# Substitutions in a minibinder directed at L-threonylcarbamoyladenylate synthase

A phenylalanine in a surface loop marked the binding site on the target, L-threonylcarbamoyladenylate synthase from Desulfovibrionaceae. Around it lay prolines, a leucine, a tryptophan and several acidic side chains. The binder was a helical protein of 75 residues. All structures and binding effects described here were predicted by computation, and none was measured.

Target sequence: MQELLKALRSNGIVIYPTETLYALGCDATSEKACDRVAHVKGRSEERPLPLIIGGLDMLDLVTAEKSRSLLDLAGAFWPGPLSILVKALPGLPAWLSDEEGYTSVRWSGHPFASELSRRFRKPIVATSANLSGKPPAAMPEDIDPALLEMVDGAYFDPPWPRGHKPSTVVRMLGSSQLEIIREGEISIKKLCDKGFSVAVRNA

Starting binder sequence: NLSLSDFKEFMKLKFKNEEERIKDFIKKYGLSRKEVIEFYEKNRGKLTKEEERFLIFAILYLKFGHPGFFKYFER

Co-folded model of the target and the binder:
Amino acid sequence: MQELLKALRSNGIVIYPTETLYALGCDATSEKACDRVAHVKGRSEERPLPLIIGGLDMLDLVTAEKSRSLLDLAGAFWPGPLSILVKALPGLPAWLSDEEGYTSVRWSGHPFASELSRRFRKPIVATSANLSGKPPAAMPEDIDPALLEMVDGAYFDPPWPRGHKPSTVVRMLGSSQLEIIREGEISIKKLCDKGFSVAVRNA
Amino acid sequence: NLSLSDFKEFMKLKFKNEEERIKDFIKKYGLSRKEVIEFYEKNRGKLTKEEERFLIFAILYLKFGHPGFFKYFER
């Protein structure tokens, strides 16, 4: 834990497990560190870089949104493999937000990922730990050695990621209504079972 | 130089735990991190998942310290 925290504080990039897949991450508030992650991924326009926080109280570090619907959604599924699109605070690196100013945030159910962000006291980038065009990594042997040479720290101890699906990504449309951006570990059925409705969109 | 057949025979050896296997591997063959990476790349597609994982852990050991190094990251 301490060596990854030191790396994060020094604009380092790190590999760490989440409950879904291995993440490549950095200090989300550091433009320099975010640039390094983007360079490793081989992307010039891949936004938004997704985020992990260490608790619901850390949402204030990412967004000014505080709607009852957002807090109810987070309370129903966090900690867990649900990523929520929220309007990013001004002053965060441009890498974190899409063209509409939205960033993706999750409180991960993985004990290491959650504690890392909690102890770092900042949101941490959590993009997939792979080189461009390669599949995501769920086990230590899935990590490309070339990626290991680029990072300043890595944590591969158990528990390992589950490795089945990525996080589910949603946006709040209104009171208890969700737009599904990506269906992952949390099914549409589970969202509905918790009292949320899902908007059906053309395409 | 480590040949693929030598590596396959090494992986059949029994050790008390993964840390001791990695340490013995490093000591026995005297490989640098770069040499372990080159061996891995040369033999892509000829390794089992367990052999690939072992080599990833060897690379981590050589870059960041012995396997208990994961525990060291907790400090």

In the starting model, binder helix 4 lay across target Pro140, Pro145, Leu148 and Phe156. Binder Arg33, Arg44 and Arg53 formed salt bridges with target Glu149, Asp144 and Glu141, respectively. Each design was built from, and compared with, the best design up to that point, termed the baseline. All substitutions were in the binder.

## Design 1: K49D

Lys49, in binder helix 4, made only marginal contact with target Glu141. K49D was evaluated for its predicted effect on binding and was strongly unfavorable.

The variant could not be placed reliably on the target. The charge reversal put a carboxylate near an acidic surface, so repulsion may have mattered more than the faint original contact suggested.

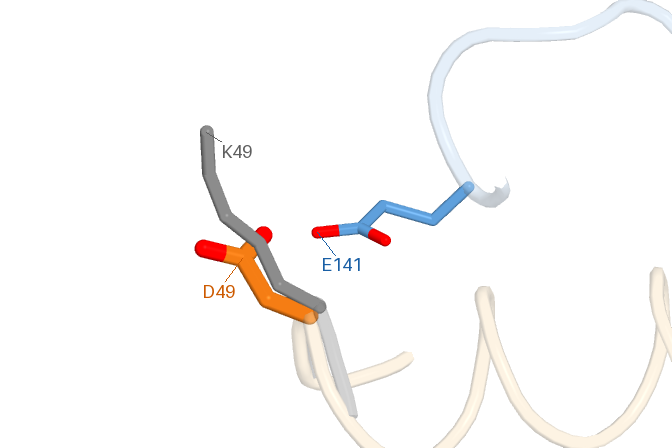
K49D near target Glu141, with the variant laid onto the baseline pose, the old side chain in gray, the new one in orange and target residues in blue. Here and below, any dashes link polar atoms that lie close in one sampled model; the text follows the consensus of the predictions, so the two can differ.

## Design 2: R33H, R53L, I56V

Binder Arg33, in helix 3, paired with target Glu149. In helix 4, Arg53 paired with target Glu141 and touched Pro140 and Trp160, while Ile56 rested on target Pro145, Leu148 and Phe156. The three substitutions were predicted to be severely destabilizing for binding.

No dependable binding mode emerged. Removing two salt-bridging arginines and shortening a hydrophobic side chain could each have contributed.

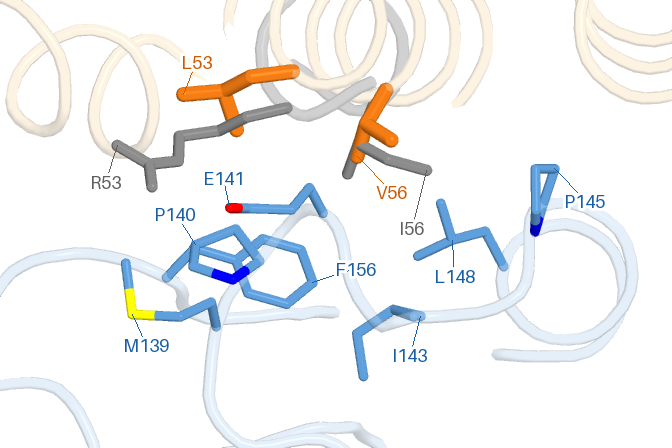
I56V and R53L, shown with target Pro140, Glu141, Pro145, Leu148 and Phe156.

## Design 3: F64Y

Phe64, at the end of binder helix 4, lay against target Asp152 and Gly153. Following F64Y, the modelled complex showed greatly impaired binding.

Its arrangement became uncertain. Tyrosine differs only by a hydroxyl, which may have lacked room or a hydrogen-bonding partner so close to the target backbone.

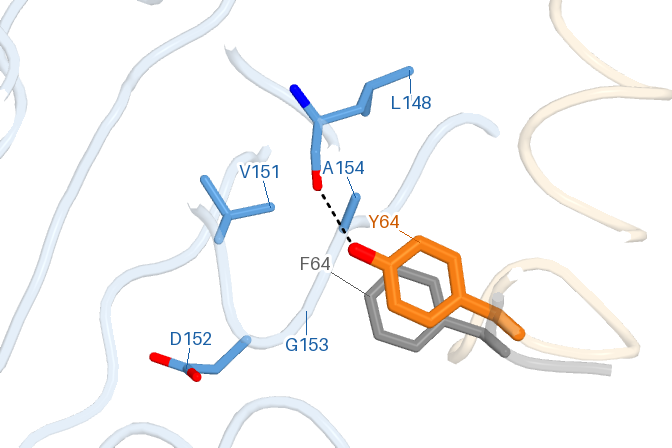
F64Y beside target Val151, Asp152, Gly153 and Ala154.

## Design 4: R44K, F64V, F73M

Binder Arg44, in a loop, formed a salt bridge with target Asp144, and Phe64 covered target Asp152 and Gly153. Phe73, in binder helix 5, had no persistent contact. Prediction placed this design far below the baseline.

Again, no reliable complex was obtained. Lysine retained the charge at position 44, whereas valine gave up the flat ring at 64, a plausible but unisolated cause.

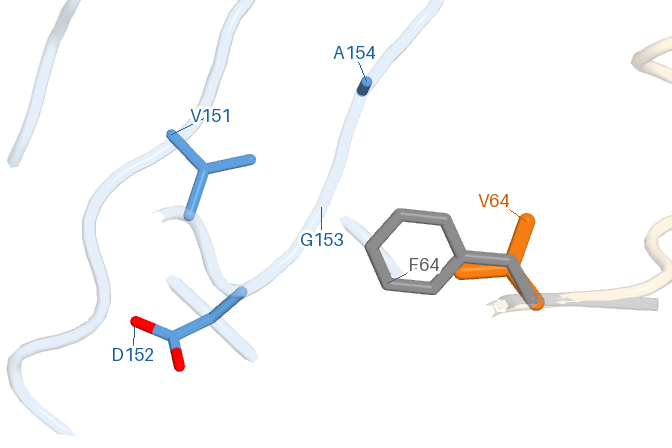
F64V near target Val151 to Ala154, with the variant laid onto the baseline pose.

## Design 5: R53I, F70N

Binder Arg53 paired with target Glu141 and touched Pro140 and Trp160, and Phe70, in helix 5, leaned on target Asp157. The two substitutions were expected to make binding weaker.

Ile53 touched only Glu141, without a salt bridge, and Asn70 had no lasting contact. Binder Ile56 also separated from target Phe156. The reduced packing and lost charge pair probably explained the decline, which could not be apportioned between the substitutions.

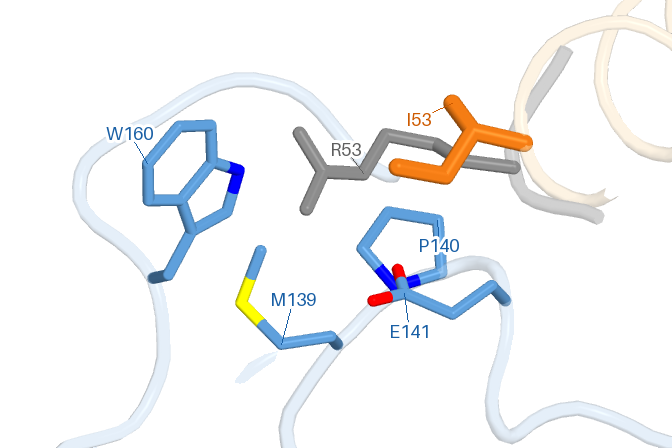
R53I with target Met139, Pro140, Glu141 and Trp160.

## Design 6: H66Q

His66, in the loop between binder helices 4 and 5, had no consistent contact with the target. H66Q was evaluated, and its predicted effect on binding was favorable.

Gln66 only grazed target Glu3, too little to explain the gain. A flexible, neutral amide may simply have suited this loop better. The design became the baseline.

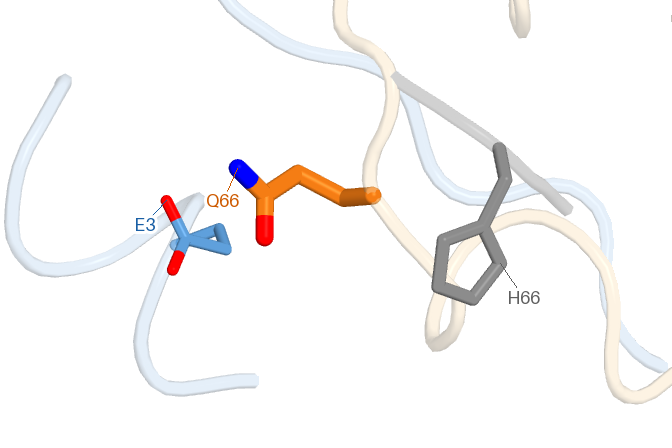
H66Q near target Glu3, with the old binder laid onto the new pose.

## Design 7: L60I, Y72E

Leu60, in binder helix 4, contacted target Leu148 and Phe156. Tyr72, in helix 5, lay on target Pro158 and Trp160 and made a backbone hydrogen bond to Asp157. Together, the substitutions were predicted to be stabilizing for binding.

The binder shifted on the target. Ile60 kept both contacts and added Pro140, while Glu72 retained the packing but not the hydrogen bond. Binder Gln66 now hydrogen-bonded to the backbone of target Ala154, which Phe64 also reached, and Ile56 met target Glu141. The Arg53 salt bridge was lost, as were the contacts of binder Phe57 with target Phe156 and of Phe64 with target Asp152.

The new seating apparently outweighed these losses, although neither substitution could be credited alone. Both were carried forward.

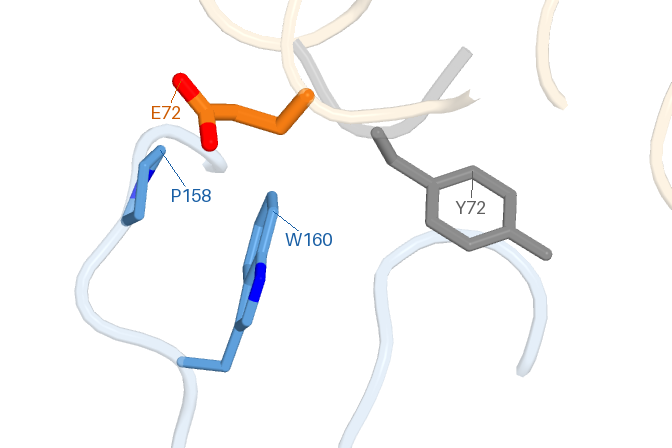
Y72E with target Pro158 and Trp160, with the old binder laid onto the new pose.

## Design 8: Y40F, I59K, F69R

Binder Tyr40, in helix 3, and Ile59, in helix 4, both contacted target Pro145. Phe69, in helix 5, nestled among target Pro140, Phe156, Asp157 and Trp160, with a backbone hydrogen bond to Asp157. Following the three substitutions, predicted binding was severely impaired.

The model no longer settled on a clear complex. Two hydrophobic contact residues had become charged, and burying them was probably costly despite the target's surrounding acidity.

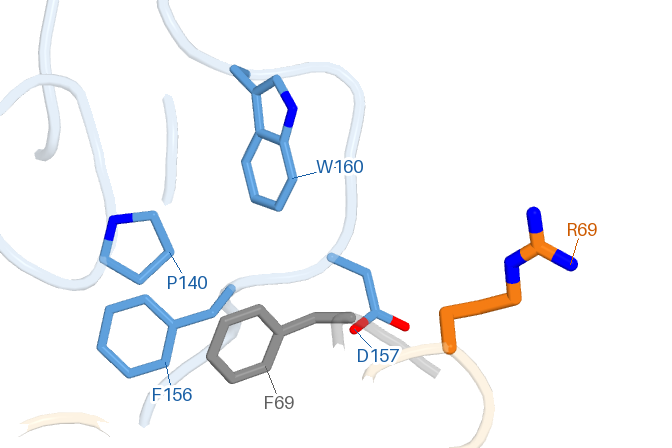
F69R among target Pro140, Phe156, Asp157 and Trp160, with the variant laid onto the baseline pose.

## Design 9: I37V, P67K, F73Y

Ile37, in binder helix 3, touched target Glu149, and the loop residue Pro67 had no stable contact. Binder Phe73 by now lay against target Met139 and Trp160. Prediction placed this design above the baseline.

Val37 preserved its contact, and Lys67 remained unengaged. Tyr73 left Met139 but kept Trp160, and it both contacted and hydrogen-bonded to Glu141. The Arg53 salt bridge returned, binder Ile59 reached target Leu148, and Phe64 reached target Val151, while Phe69 lost its packing against target Asp157.

A hydroxyl with a carboxylate partner offered a plausible explanation, but F73Y was not tested separately. All three substitutions entered the baseline.

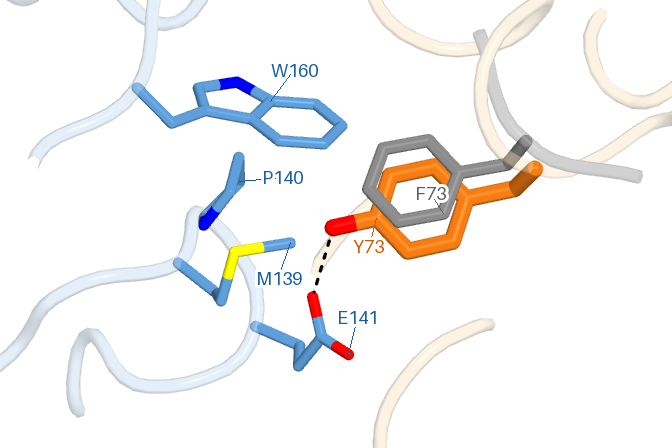
F73Y with target Met139, Pro140, Glu141 and Trp160.

## Design 10: F57S

Phe57, in binder helix 4, covered target Pro140 and Glu141. F57S was expected to make binding much weaker.

Ser57 scarcely reached Glu141. Binder helix 5 also loosened: Phe69 lost its hydrogen bond to target Asp157, Glu72 left Pro158 and Tyr73 left Trp160. The ring therefore seemed both to cover the proline and to support the neighboring helix.

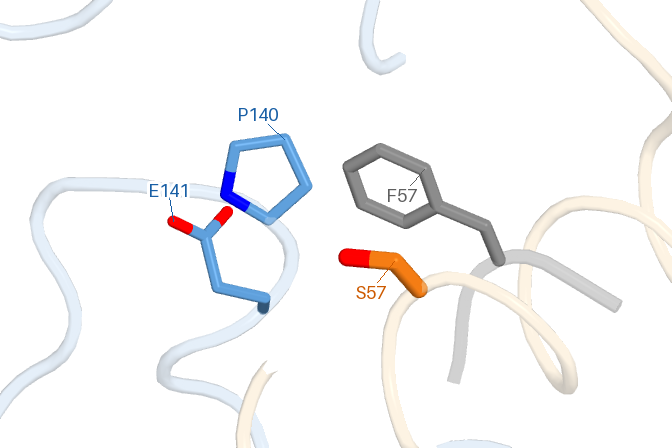
F57S beside target Pro140 and Glu141.

## Design 11: R53L

Binder Arg53 lay along target Glu141 and formed a salt bridge with it. Evaluated on its own, R53L was predicted to be strongly unfavorable.

Leu53 still touched Glu141 but could not pair with its charge. Binder Ile56 lost target Pro145, and Phe57 lost Pro140 and Glu141. Because design 7 had improved without this salt bridge, arginine probably contributed more than that bond, perhaps helping to seat helix 4 through its length and overall charge.

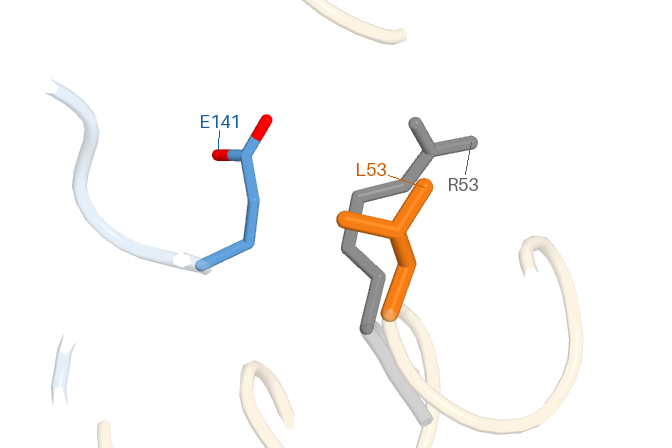
R53L beside target Glu141.

## Design 12: V37L, R53M, F64W

Binder Val37 touched target Glu149, Arg53 paired with Glu141, and Phe64 lay over Val151, Gly153 and Ala154. The combination was predicted to be highly destabilizing for binding.

Leu37 added target Pro145, and Trp64 added Leu148 and Phe156, but Met53 made no salt bridge. Binder Ile59 separated from target Leu148, and Gln66 from Tyr155. The larger side chains may have displaced their neighbors, although design 11 suggested that losing Arg53 could have been sufficient.

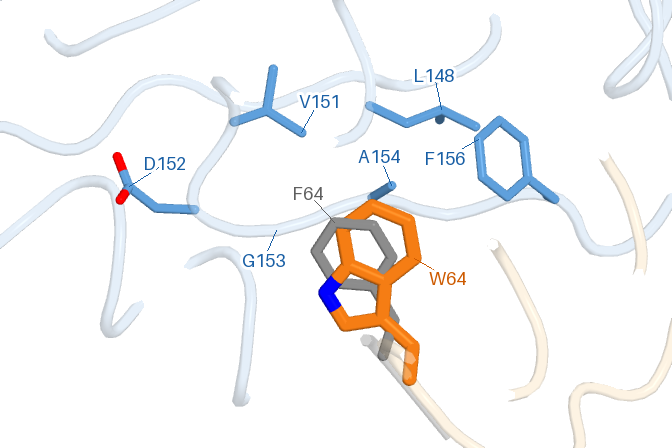
F64W with target Leu148, Val151 to Ala154, and Phe156.

## Design 13: Q66K, G68D

Binder Gln66 hydrogen-bonded to the backbone of target Ala154 and Phe156 and rested on Tyr155. Gly68, in helix 5, just brushed target Asp157. Following these substitutions, the modelled complex showed impaired binding.

Lys66 held none of these contacts, and Asp68 placed a negative charge near Asp157. Binder Lys67 gained a salt bridge to target Glu3, but Arg53 lost its own and Phe64 left target Val151. Lysine cannot both donate and accept hydrogen bonds as an amide does, and this or the charge repulsion could have been responsible.

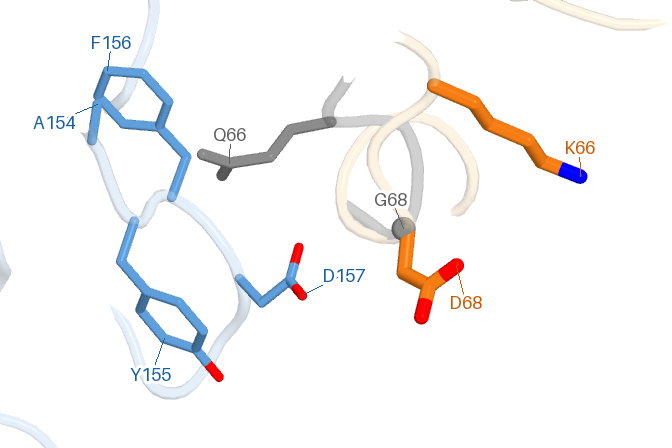
Q66K and G68D with target Ala154, Tyr155, Phe156 and Asp157.

## Design 14: F64Y

In the current baseline, binder Phe64 contacted target Val151, Gly153 and Ala154, a different setting from that of design 3. Prediction placed F64Y far below the baseline.

The complex was once more poorly defined. The same result in two backgrounds supported the inference that this spot accommodated a ring hydroxyl poorly.

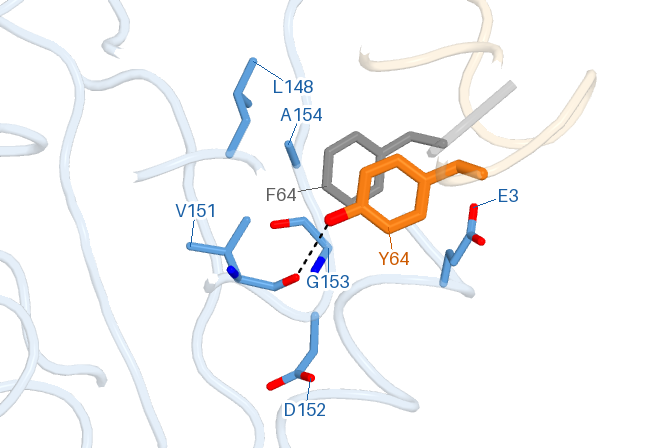
F64Y with target Glu3, Leu148, and Val151 to Ala154.

## Design 15: I60W

Binder Ile60 sat against target Leu148 and Phe156. I60W was expected to make binding weaker.

Trp60 hydrogen-bonded to the backbone of Ala154 and contacted Ala154, Tyr155 and Phe156, but not Leu148, and the binder moved. Binder Lys49, Arg53 and Ile56 gained contacts with target Glu141, Trp160 and Phe156, respectively. However, Ile56 and Phe57 left Glu141, and Phe64 left Ala154. The indole was probably too bulky to preserve the earlier fit.

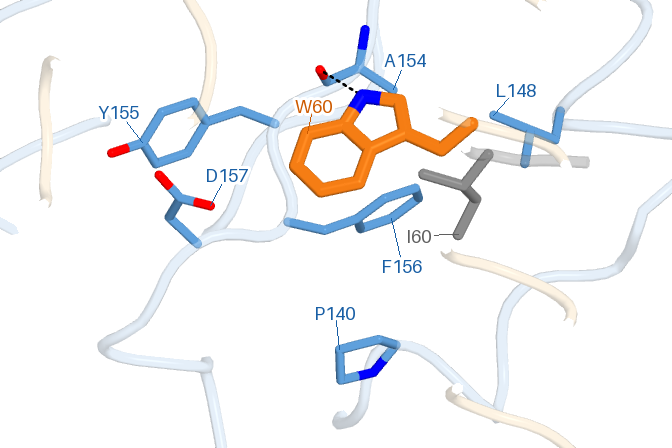
I60W with target Pro140, Leu148, and Ala154 to Asp157.

## Design 16: F69A

Binder Phe69 contacted target Pro140 and Phe156 and made a backbone hydrogen bond to Asp157. F69A was evaluated, and its predicted effect on binding was strongly unfavorable.

Ala69 retained only Pro140. Binder Glu72 also lost target Pro158, and Tyr73 lost Trp160. The ring appeared to anchor helix 5, since even the backbone hydrogen bond disappeared without it.

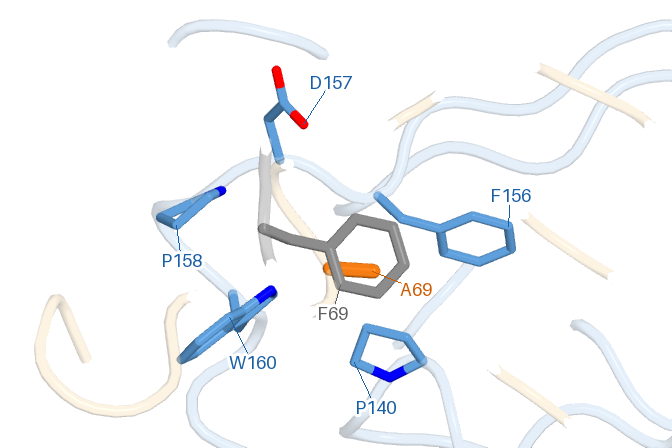
F69A with target Pro140, Phe156, Asp157, Pro158 and Trp160.

## Final design and preferences of the site

Design 9 was the best overall, carrying I37V, L60I, H66Q, P67K, Y72E and F73Y. Its interface was modelled with confidence, and its predicted binding was far better than that of the starting binder.

Final binder sequence: NLSLSDFKEFMKLKFKNEEERIKDFIKKYGLSRKEVVEFYEKNRGKLTKEEERFLIFAIIYLKFGQKGFFKEYER

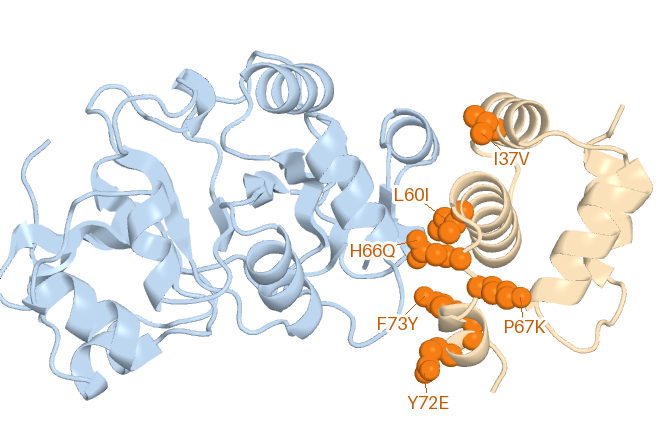
The final complex, with the target in pale blue, the binder in pale orange and side chains that differ from the start as orange spheres.

The predictions favored a close-fitting hydrophobic center over target Pro140, Pro145, Leu148 and Phe156. It was formed by phenylalanines at binder positions 57 and 69 and isoleucines at 56, 59 and 60. Along the adjoining target backbone, the preferred design had Phe64, with Lys63 and Gln66 supplying hydrogen bonds.

At the acidic rim, the predictions favored arginine at binder position 53, facing target Glu141, and every design that replaced it fared worse. Binder Arg33 and Arg44 paired with target Glu149 and Asp144, and Tyr73 hydrogen-bonded to Glu141, although none of these three was tested alone.

The predictions disfavored small side chains at binder positions 57 and 69, tryptophan at 60, tyrosine at 64 and aspartate at 49. Combined substitutions also argued, less directly, against charges in the hydrophobic center and an acidic residue at 68 near target Asp157. Larger side chains that reached more of the target brought no predicted benefit when neighboring contacts were lost.